Student: The target is the prealbumin-like fold domain-containing protein from Hoyosella rhizosphaerae.

Target sequence: MTGDVTFSTSPGVVEVQFVSIDPADTECVAKLRDGVDSFIILDQETAVLDGDGNGTVAFTGLEPGGYWADGTCGDDVFELEQLVVPANGGTGSLDLLMELFDGIFGSS

Starting binder sequence: DIPKVLEVEKEEDEDTGRVRIRVRIPKESDNRTATVKRDGNVVNVTLPNGAIIERPMKRPATGTATVTPDGDNLDVDVDIVPIN

Predicted starting complex, target first:
């Protein structure tokens, strides 16, 4: 096992973090899939790995709701993961509250 | 923009292996073209909005796709039939 993938969600966004310890891996591919039928690929992004084997991509402009996602790094095929993209206000994220404060009060 | 899929309905006949898929998408452009390709036992259907149905089959199959406008949406009817 040489690779790992982490998905994180926020309103309109799925971020994908890849890591691989295999020096032969230079890129990973993330696939975003429909939440009802995972056979439907909505979009695909390629992450270029840095010298430490890390890469990040994001899917943006997403409607709230369920999605499936998976990906590959070299020969590693990751299992499908079910994700929920939150509506405005998020899943209770403190970052969303701080963004609102910055927009209203200008604090940072 | 990420392609949107509004509705998906599927029906598979276990005896014949025939697969019918109905997908509803928003009418966001003038594109009314769906493309069907076979790659081994996988039938790929590219929808007018760029989403792809990646449907693996147990044996080689051929497919057709019909795009029907319906108000602000398109209905894409996919019919996949095994050829062996």
């Amino acid at each position: 096992m040489t690779g790992d993938v982490t998905f994180s969600t926020s309103p309109g966004v799925v971020e994908v973090q890849f890591v691989s310890i295999d020096p032969a891996d230079t890129e990973c591919v993330a696939k975003l899939r429909d939440g009802v039928d995972s056979f439907i690929i909505l979009d695909q992004e390629t992450a270029v790995l840095d010298g430490d084997g890390n890469g990040t991509v994001a899917f943006t402009g997403l409607e709230p709701g369920g999605y499936w996602a998976d990906g590959t790094c070299g020969d590693d095929v990751f299992e499908l993961e079910q994700l929920v993209v939150p509506a405005n206000g998020g899943t209770g994220s403190l970052d969303l509250l701080m963004e609102l404060f910055d927009g209203i009060f200008g604090s940072s | 923009d990420i392609p949107k899929v509004l509705e998906v309905e599927k029906e598979e006949d276990e005896d014949t292996g025939r697969v019918r898929i109905r997908v509803r998408i928003p009418k966001e452009s003038d594109n009314r073209t769906a493309t069907v390709k076979r790659d081994g036992n996988v039938v790929n259907v590219t929808l007018p909005n760029g989403a792809i149905i990646e449907r693996p089959m147990k044996r080689p199959a051929t497919g057709t796709a019909t795009v029907t406008p319906d108000g602000d949406n398109l209905d894409v009817d996919v019919d996949i039939v095994p050829i062996n």

Tutor: All structures and binding effects here are computed, not measured.

Student: The first candidate changes the binder's K to R at position 10 and I to M at position 52. Is it expected to keep, gain or lose binding?

Tutor: It is likely to gain, and becomes the incumbent, the best design so far. In the binder's first strand, R10 retains lysine's salt bridge to target D37 and adds contact with target F39. In the fifth strand, M52 keeps the backbone hydrogen bond to target I41. The added contact may help, but neither substitution is tested alone.

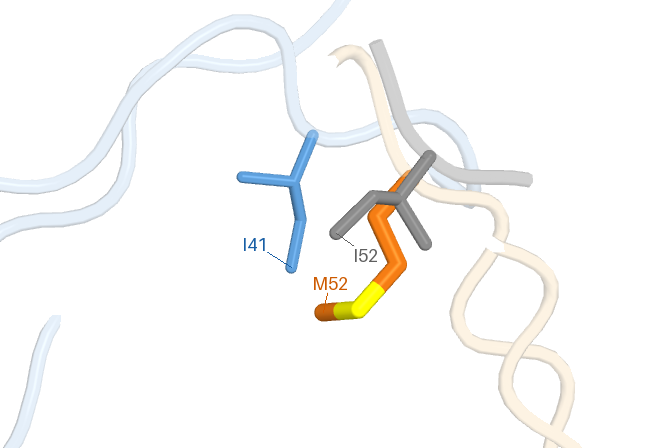
I to M at position 52 beside target I41, with the old side chain gray, the new one orange and target residues blue. Each close-up shows one of several predicted models, with close polar atoms joined by dashes; the description keeps to bonds found in a majority of the models.

Student: How does V to Y at position 8 affect the favourability of binding?

Tutor: It goes down in the prediction. V8, in the first strand, rests against target D37 and I40, whereas tyrosine meets only D37. The ring probably fits poorly where a compact side chain reaches I40.

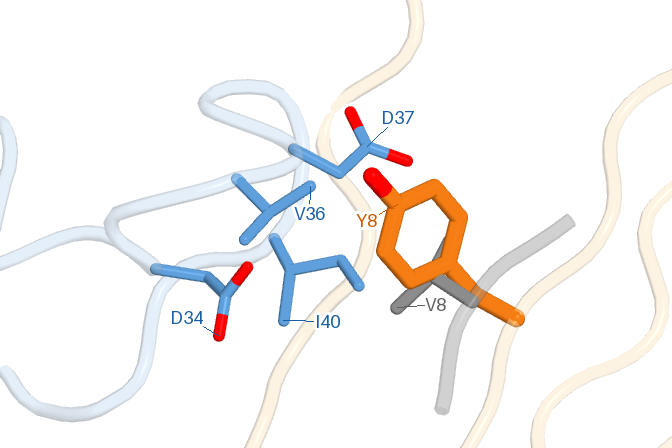
V to Y at position 8, with target D34, V36, D37 and I40.

Student: Does V to A at position 8, with I to L at position 53, reduce the hold on the target?

Tutor: Yes, the predicted hold is reduced. Alanine only grazes target D37 and I40, while L53, in the fifth strand, settles against target F39, which isoleucine merely brushes. The loss at position 8 may outweigh that gain.

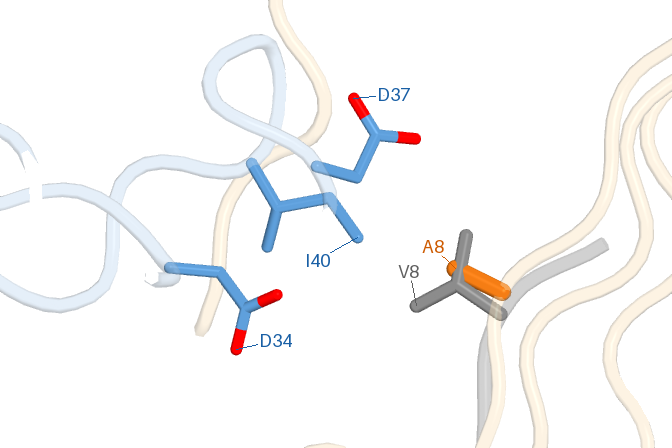
V to A at position 8, with target D34, D37 and I40.

Student: Should I to W at position 53 and E to V at position 54 keep, gain or lose binding?

Tutor: They are likely to lose a great deal. The model cannot place this candidate reliably, so its contacts are unknown. The incumbent's E54, in the fifth strand, forms salt bridges with target K31 and R33, which valine cannot do. The bulky tryptophan may also interfere.

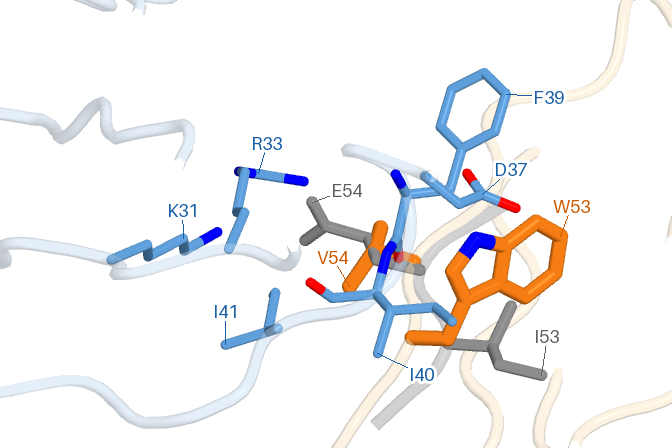
E to V at position 54 and I to W at position 53, laid onto the incumbent's pose, with target K31, R33, F39 and I40.

Student: How favourable is binding with D to S at position 1 and E to I at position 54?

Tutor: Less favourable, by prediction. Neither residue at binder position 1 engages the target consistently. I54 preserves the backbone hydrogen bond to target F39 and the contact with target I41 but loses both salt bridges, so the missing charge is the likelier cause.

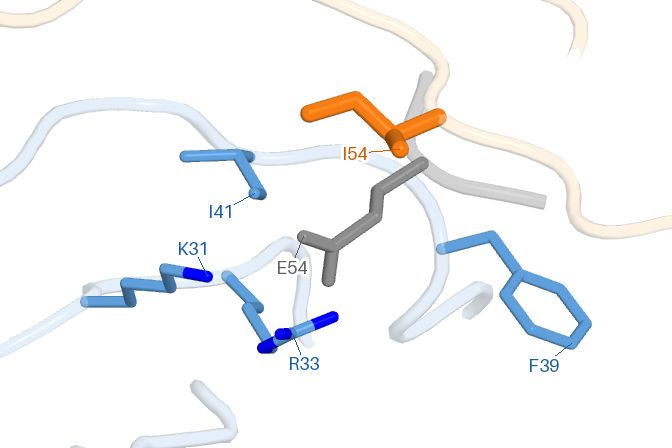
E to I at position 54, with target K31, R33, F39 and I41.

Student: Does I to V at position 2, with A to I at position 51, loosen the hold?

Tutor: Yes, the modelled hold is looser. In the binder's opening loop, V2 keeps isoleucine's contacts with target L42, D43 and L62 and adds L32. I51, in the fifth strand, meets target L42 more fully than alanine does. Binder K4 loses touch with target E63, but the contacts offer no clear explanation.

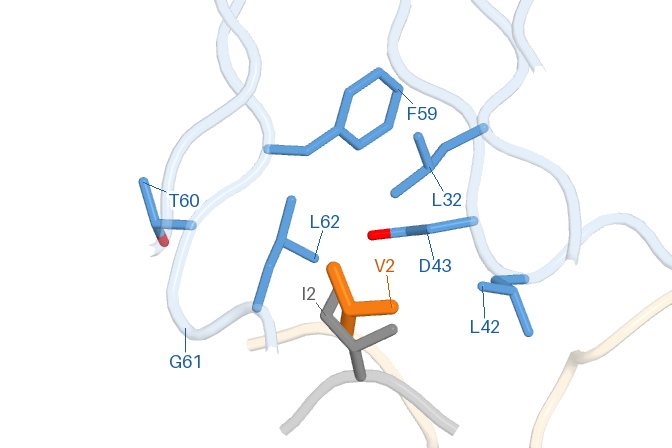
I to V at position 2, with target L32, L42, D43 and L62.

Student: Is binding kept, gained or lost with P to L at position 3 and R to A at position 10?

Tutor: A large loss is likely. L3 lies against target L42, as proline does. A10 gives up the salt bridge to target D37 and the contact with F39, and binder K4 again leaves target E63. Both the shortened side chain and the loss of proline's stiffness in the loop could contribute.

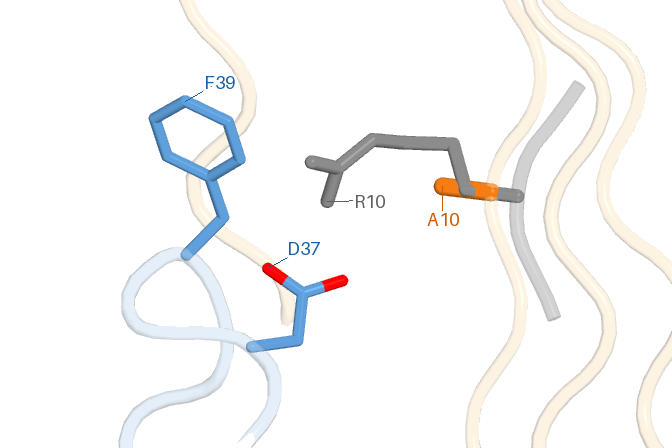
R to A at position 10, with target D37 and F39.

Student: What does R to K at position 55 do to the favourability of binding?

Tutor: It goes up in the model, and this candidate becomes the incumbent. Both residues lie against target F39 from the fifth strand, and both are positive. The contacts don't explain the gain. Binder K4 loses its contact with target E63 here too, which suggests that contact is dispensable.

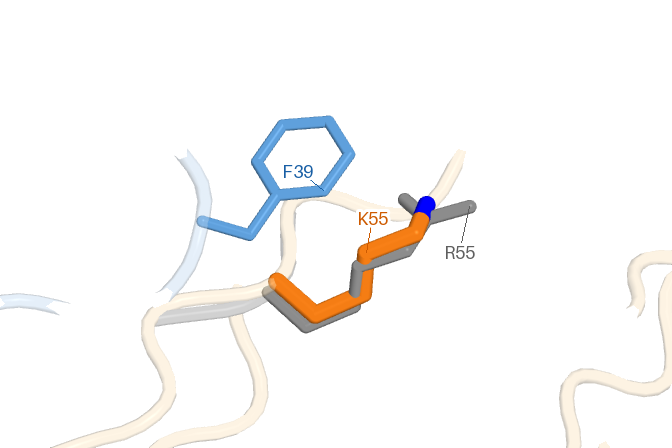
R to K at position 55, with target F39.

Student: Is the hold reduced by I to M at position 2 and E to N at position 54?

Tutor: Yes, that is the prediction. M2 trades target L62 for L32. N54 hydrogen-bonds to target R33, but a neutral amide cannot replace salt bridges to both K31 and R33. This fits a need for negative charge, though the methionine may share the blame.

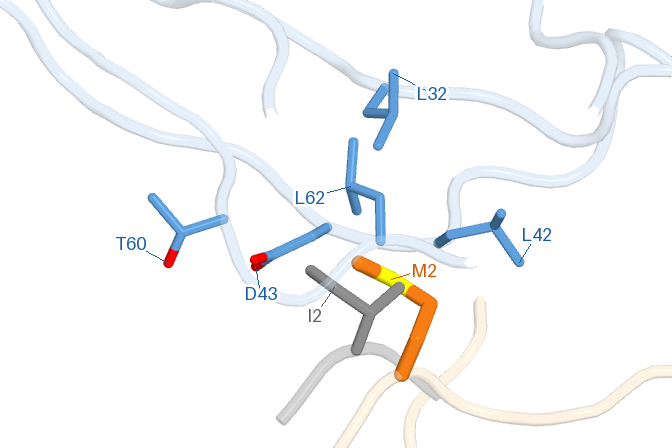
I to M at position 2, with target L32, L42, D43 and L62.

Student: Would K to R at position 4 and V to N at position 23 keep, gain or lose binding?

Tutor: They are likely to lose heavily, and no dependable arrangement of the complex emerges. The incumbent's K4, in the first strand, only skims target E63, while V23, in the second, touches target I40. A polar asparagine might spoil that hydrophobic contact or the binder's own fold.

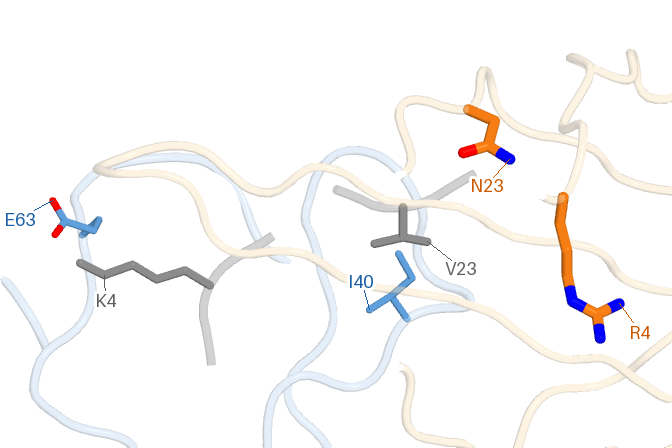
K to R at position 4 and V to N at position 23, laid onto the incumbent's pose, with target I40 and E63.

Student: How does favourability respond to I to Q at position 2?

Tutor: The computed favourability falls. Glutamine keeps target L62 and hydrogen-bonds to target Y67 and the backbone of E63, but leaves L42 and D43. Among other shifts, binder R10 loses its salt bridge. The new hydrogen bonds apparently fail to repay what is lost.

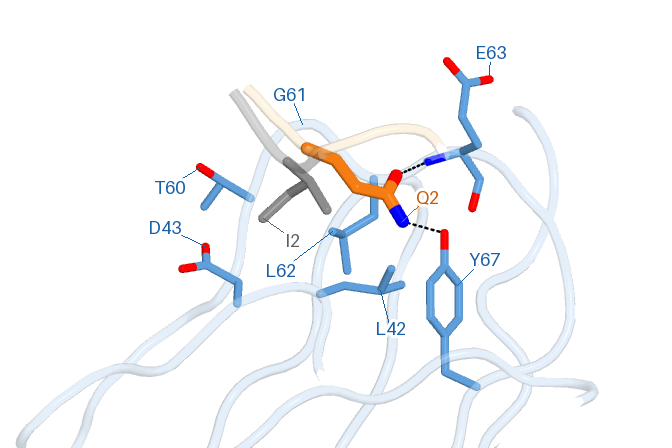
I to Q at position 2, with target L42, D43, L62, E63 and Y67.

Student: Does I to H at position 2, with M to I at position 52, weaken the hold?

Tutor: Yes, a weaker hold is expected. Histidine retains only target L62, again abandoning L42 and D43. The restored I52 makes the same backbone bond to target I41 as methionine, so the visible loss is at position 2.

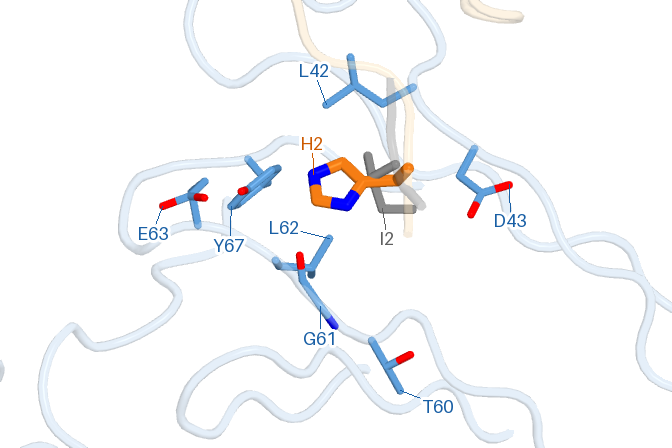
I to H at position 2, with target L42, D43 and L62.

Student: Do I to V at position 2 and E to D at position 54 keep, gain or lose binding?

Tutor: A large loss is predicted. V2 touches target L42 and L62 but misses D43. D54 keeps the charge and the salt bridge to target R33, yet, one carbon shorter, no longer pairs with K31. Reach may therefore matter as well as charge, although the valine clouds the comparison.

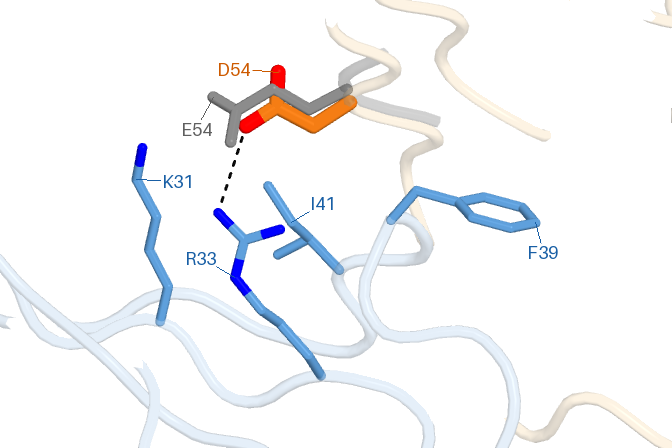
E to D at position 54, with target K31, R33, F39 and I41.

Student: How is favourability affected by I to M at position 53 and K to R at position 55?

Tutor: It drops steeply in the prediction. M53 makes fuller contact with target I40, and R55 keeps F39 while adding a salt bridge to target D37. However, binder V5 loses I40 and binder R10 loses F39. The new contacts may come at the first strand's expense, and the arginine also undoes an earlier gain.

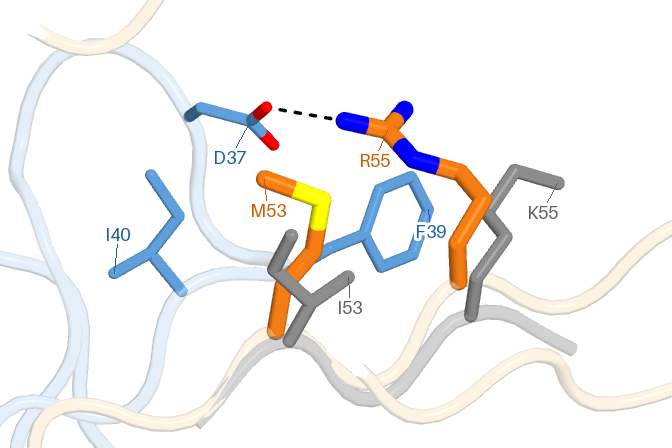
K to R at position 55 and I to M at position 53, with target D37, F39 and I40.

Student: Do P to N at position 3 and M to F at position 52 reduce the hold?

Tutor: Yes, the predicted hold slackens. N3 exchanges proline's nonpolar contact with target L42 for a hydrogen bond to its backbone. F52 keeps the backbone bond to target I41 and also leans against that residue. With contacts added elsewhere too, the cause is unclear, though a floppier loop is possible.

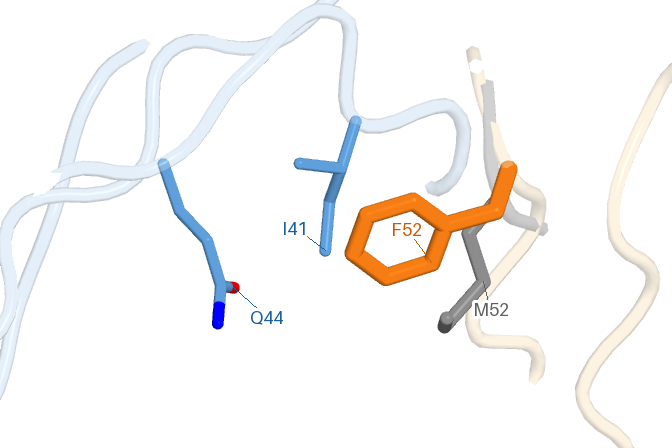
M to F at position 52, with target I41 and Q44.

Student: Is R to I at position 10 expected to keep, gain or lose binding?

Tutor: It is likely to keep it at about the same level, so the incumbent stays. Isoleucine loses the salt bridge to target D37 but still touches F39. That ring gains binder V8 and I21 as neighbours in place of K55 and P56. Covering F39 seems more important here than pairing charges.

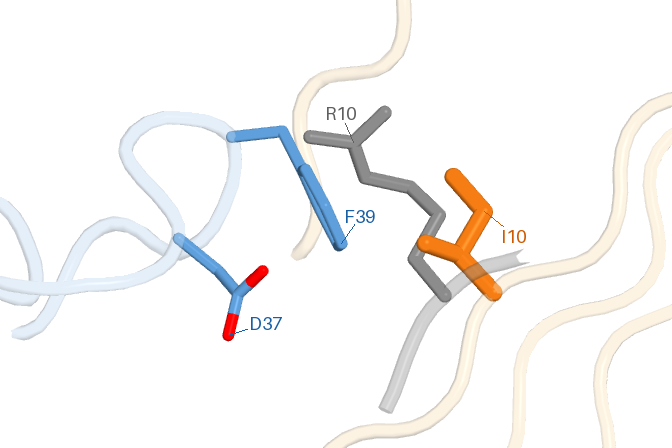
R to I at position 10, with target D37 and F39.

Student: What happens to favourability with V to R at position 5 and K to F at position 55?

Tutor: It falls sharply in the model, and the binder sits differently on the target. V5, in the first strand, contacts target I40, whereas arginine only brushes target V36 and G66. F55 still meets target F39, but binder I2 loses target L42 and D43. A long, charged side chain plausibly suits the hydrophobic I40 site poorly.

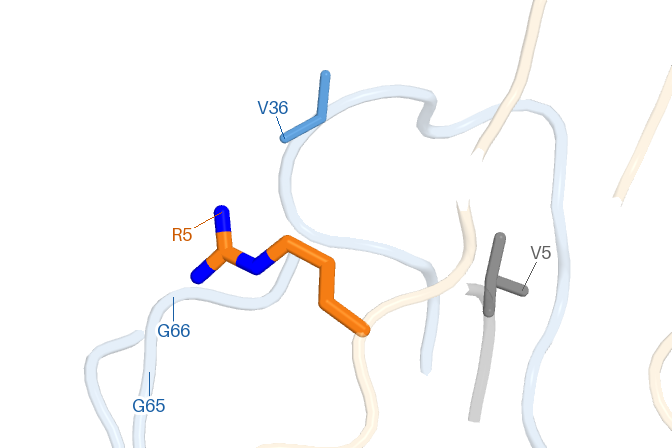
V to R at position 5, with the old binder laid onto the new pose, near target V36, G65 and G66.

Student: Does I to Y at position 2, with R to K at position 10, reduce the hold?

Tutor: No, the predicted hold becomes firmer, and this is the new incumbent. Tyrosine gives up target L42 but keeps D43 and L62, adds L32, F59, T60 and G61, and hydrogen-bonds to the T60 backbone. K10 touches target F39 without a salt bridge to D37. A broad ring with a hydroxyl tip seems well suited to its site, though the substitutions are not tested separately.

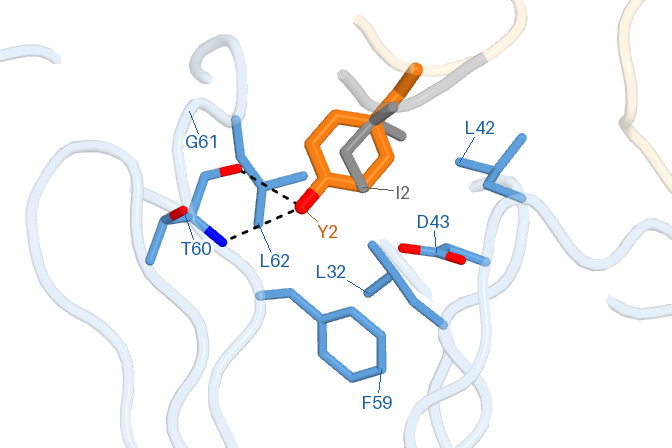
I to Y at position 2, with target L32, L42, D43, F59, T60, G61 and L62.

Student: Is binding kept, gained or lost with V to W at position 5 and V to G at position 8?

Tutor: Much is likely to be lost. W5 keeps target I40 and reaches D34, but G8 surrenders F39 and I40 and scarcely meets D37. Binder Y2 also slips from target G61. Glycine removes a side chain and tends to destabilise strands, while tryptophan may be too bulky.

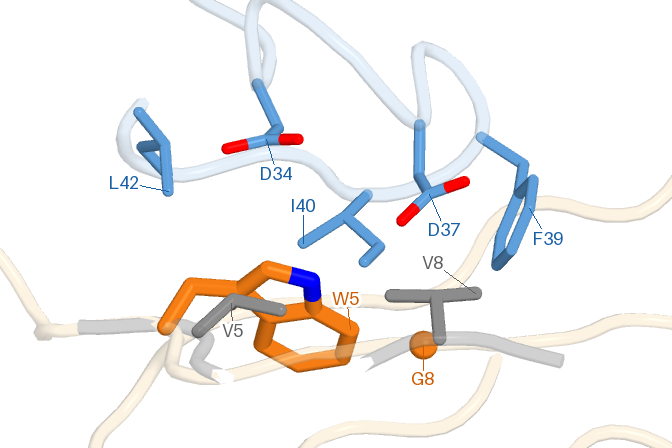
V to W at position 5 and V to G at position 8, with target D34, D37, F39 and I40.

Student: Which design is best overall?

Tutor: The incumbent carrying Y2, M52 and K55, with position 10 back at its original lysine. Its interface is confidently modelled, and its predicted binding is far better than the starting design's.

Final sequence: DYPKVLEVEKEEDEDTGRVRIRVRIPKESDNRTATVKRDGNVVNVTLPNGAMIEKPMKRPATGTATVTPDGDNLDVDVDIVPIN

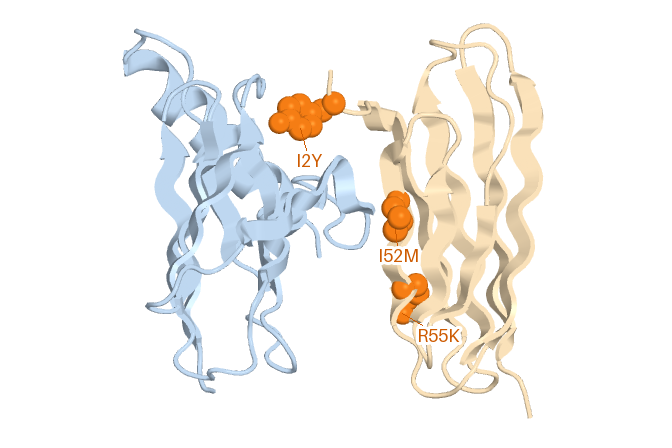
The final complex, with the target pale blue, the binder pale orange and side chains that differ from the start as orange spheres.

Student: What does this target want from a binder?

Tutor: The predictions favor a strand that pairs with the target's backbone, through binder M52 to target I41 and binder E54 to target F39. Position 54 appears to need glutamate's charge and length to reach both target K31 and R33.

They also favor nonpolar cover for target F39, I40 and L42, supplied by binder P3, V5, V8, K10 and I21. Compact valines suit positions 5 and 8, and position 10 accepts lysine, arginine or isoleucine. Tyrosine at position 2, lying against target L32 and F59 through L62, belongs to the best design, and lysine is preferred to arginine at position 55.

The predictions discourage shortening or neutralising E54, enlarging or shrinking V8, and putting glutamine or histidine at position 2. Candidates that replace P3, V5, V23 or I53 also fare worse, though always alongside another substitution. An extra hydrogen bond or salt bridge is no assurance of better predicted binding when existing nonpolar contacts are lost.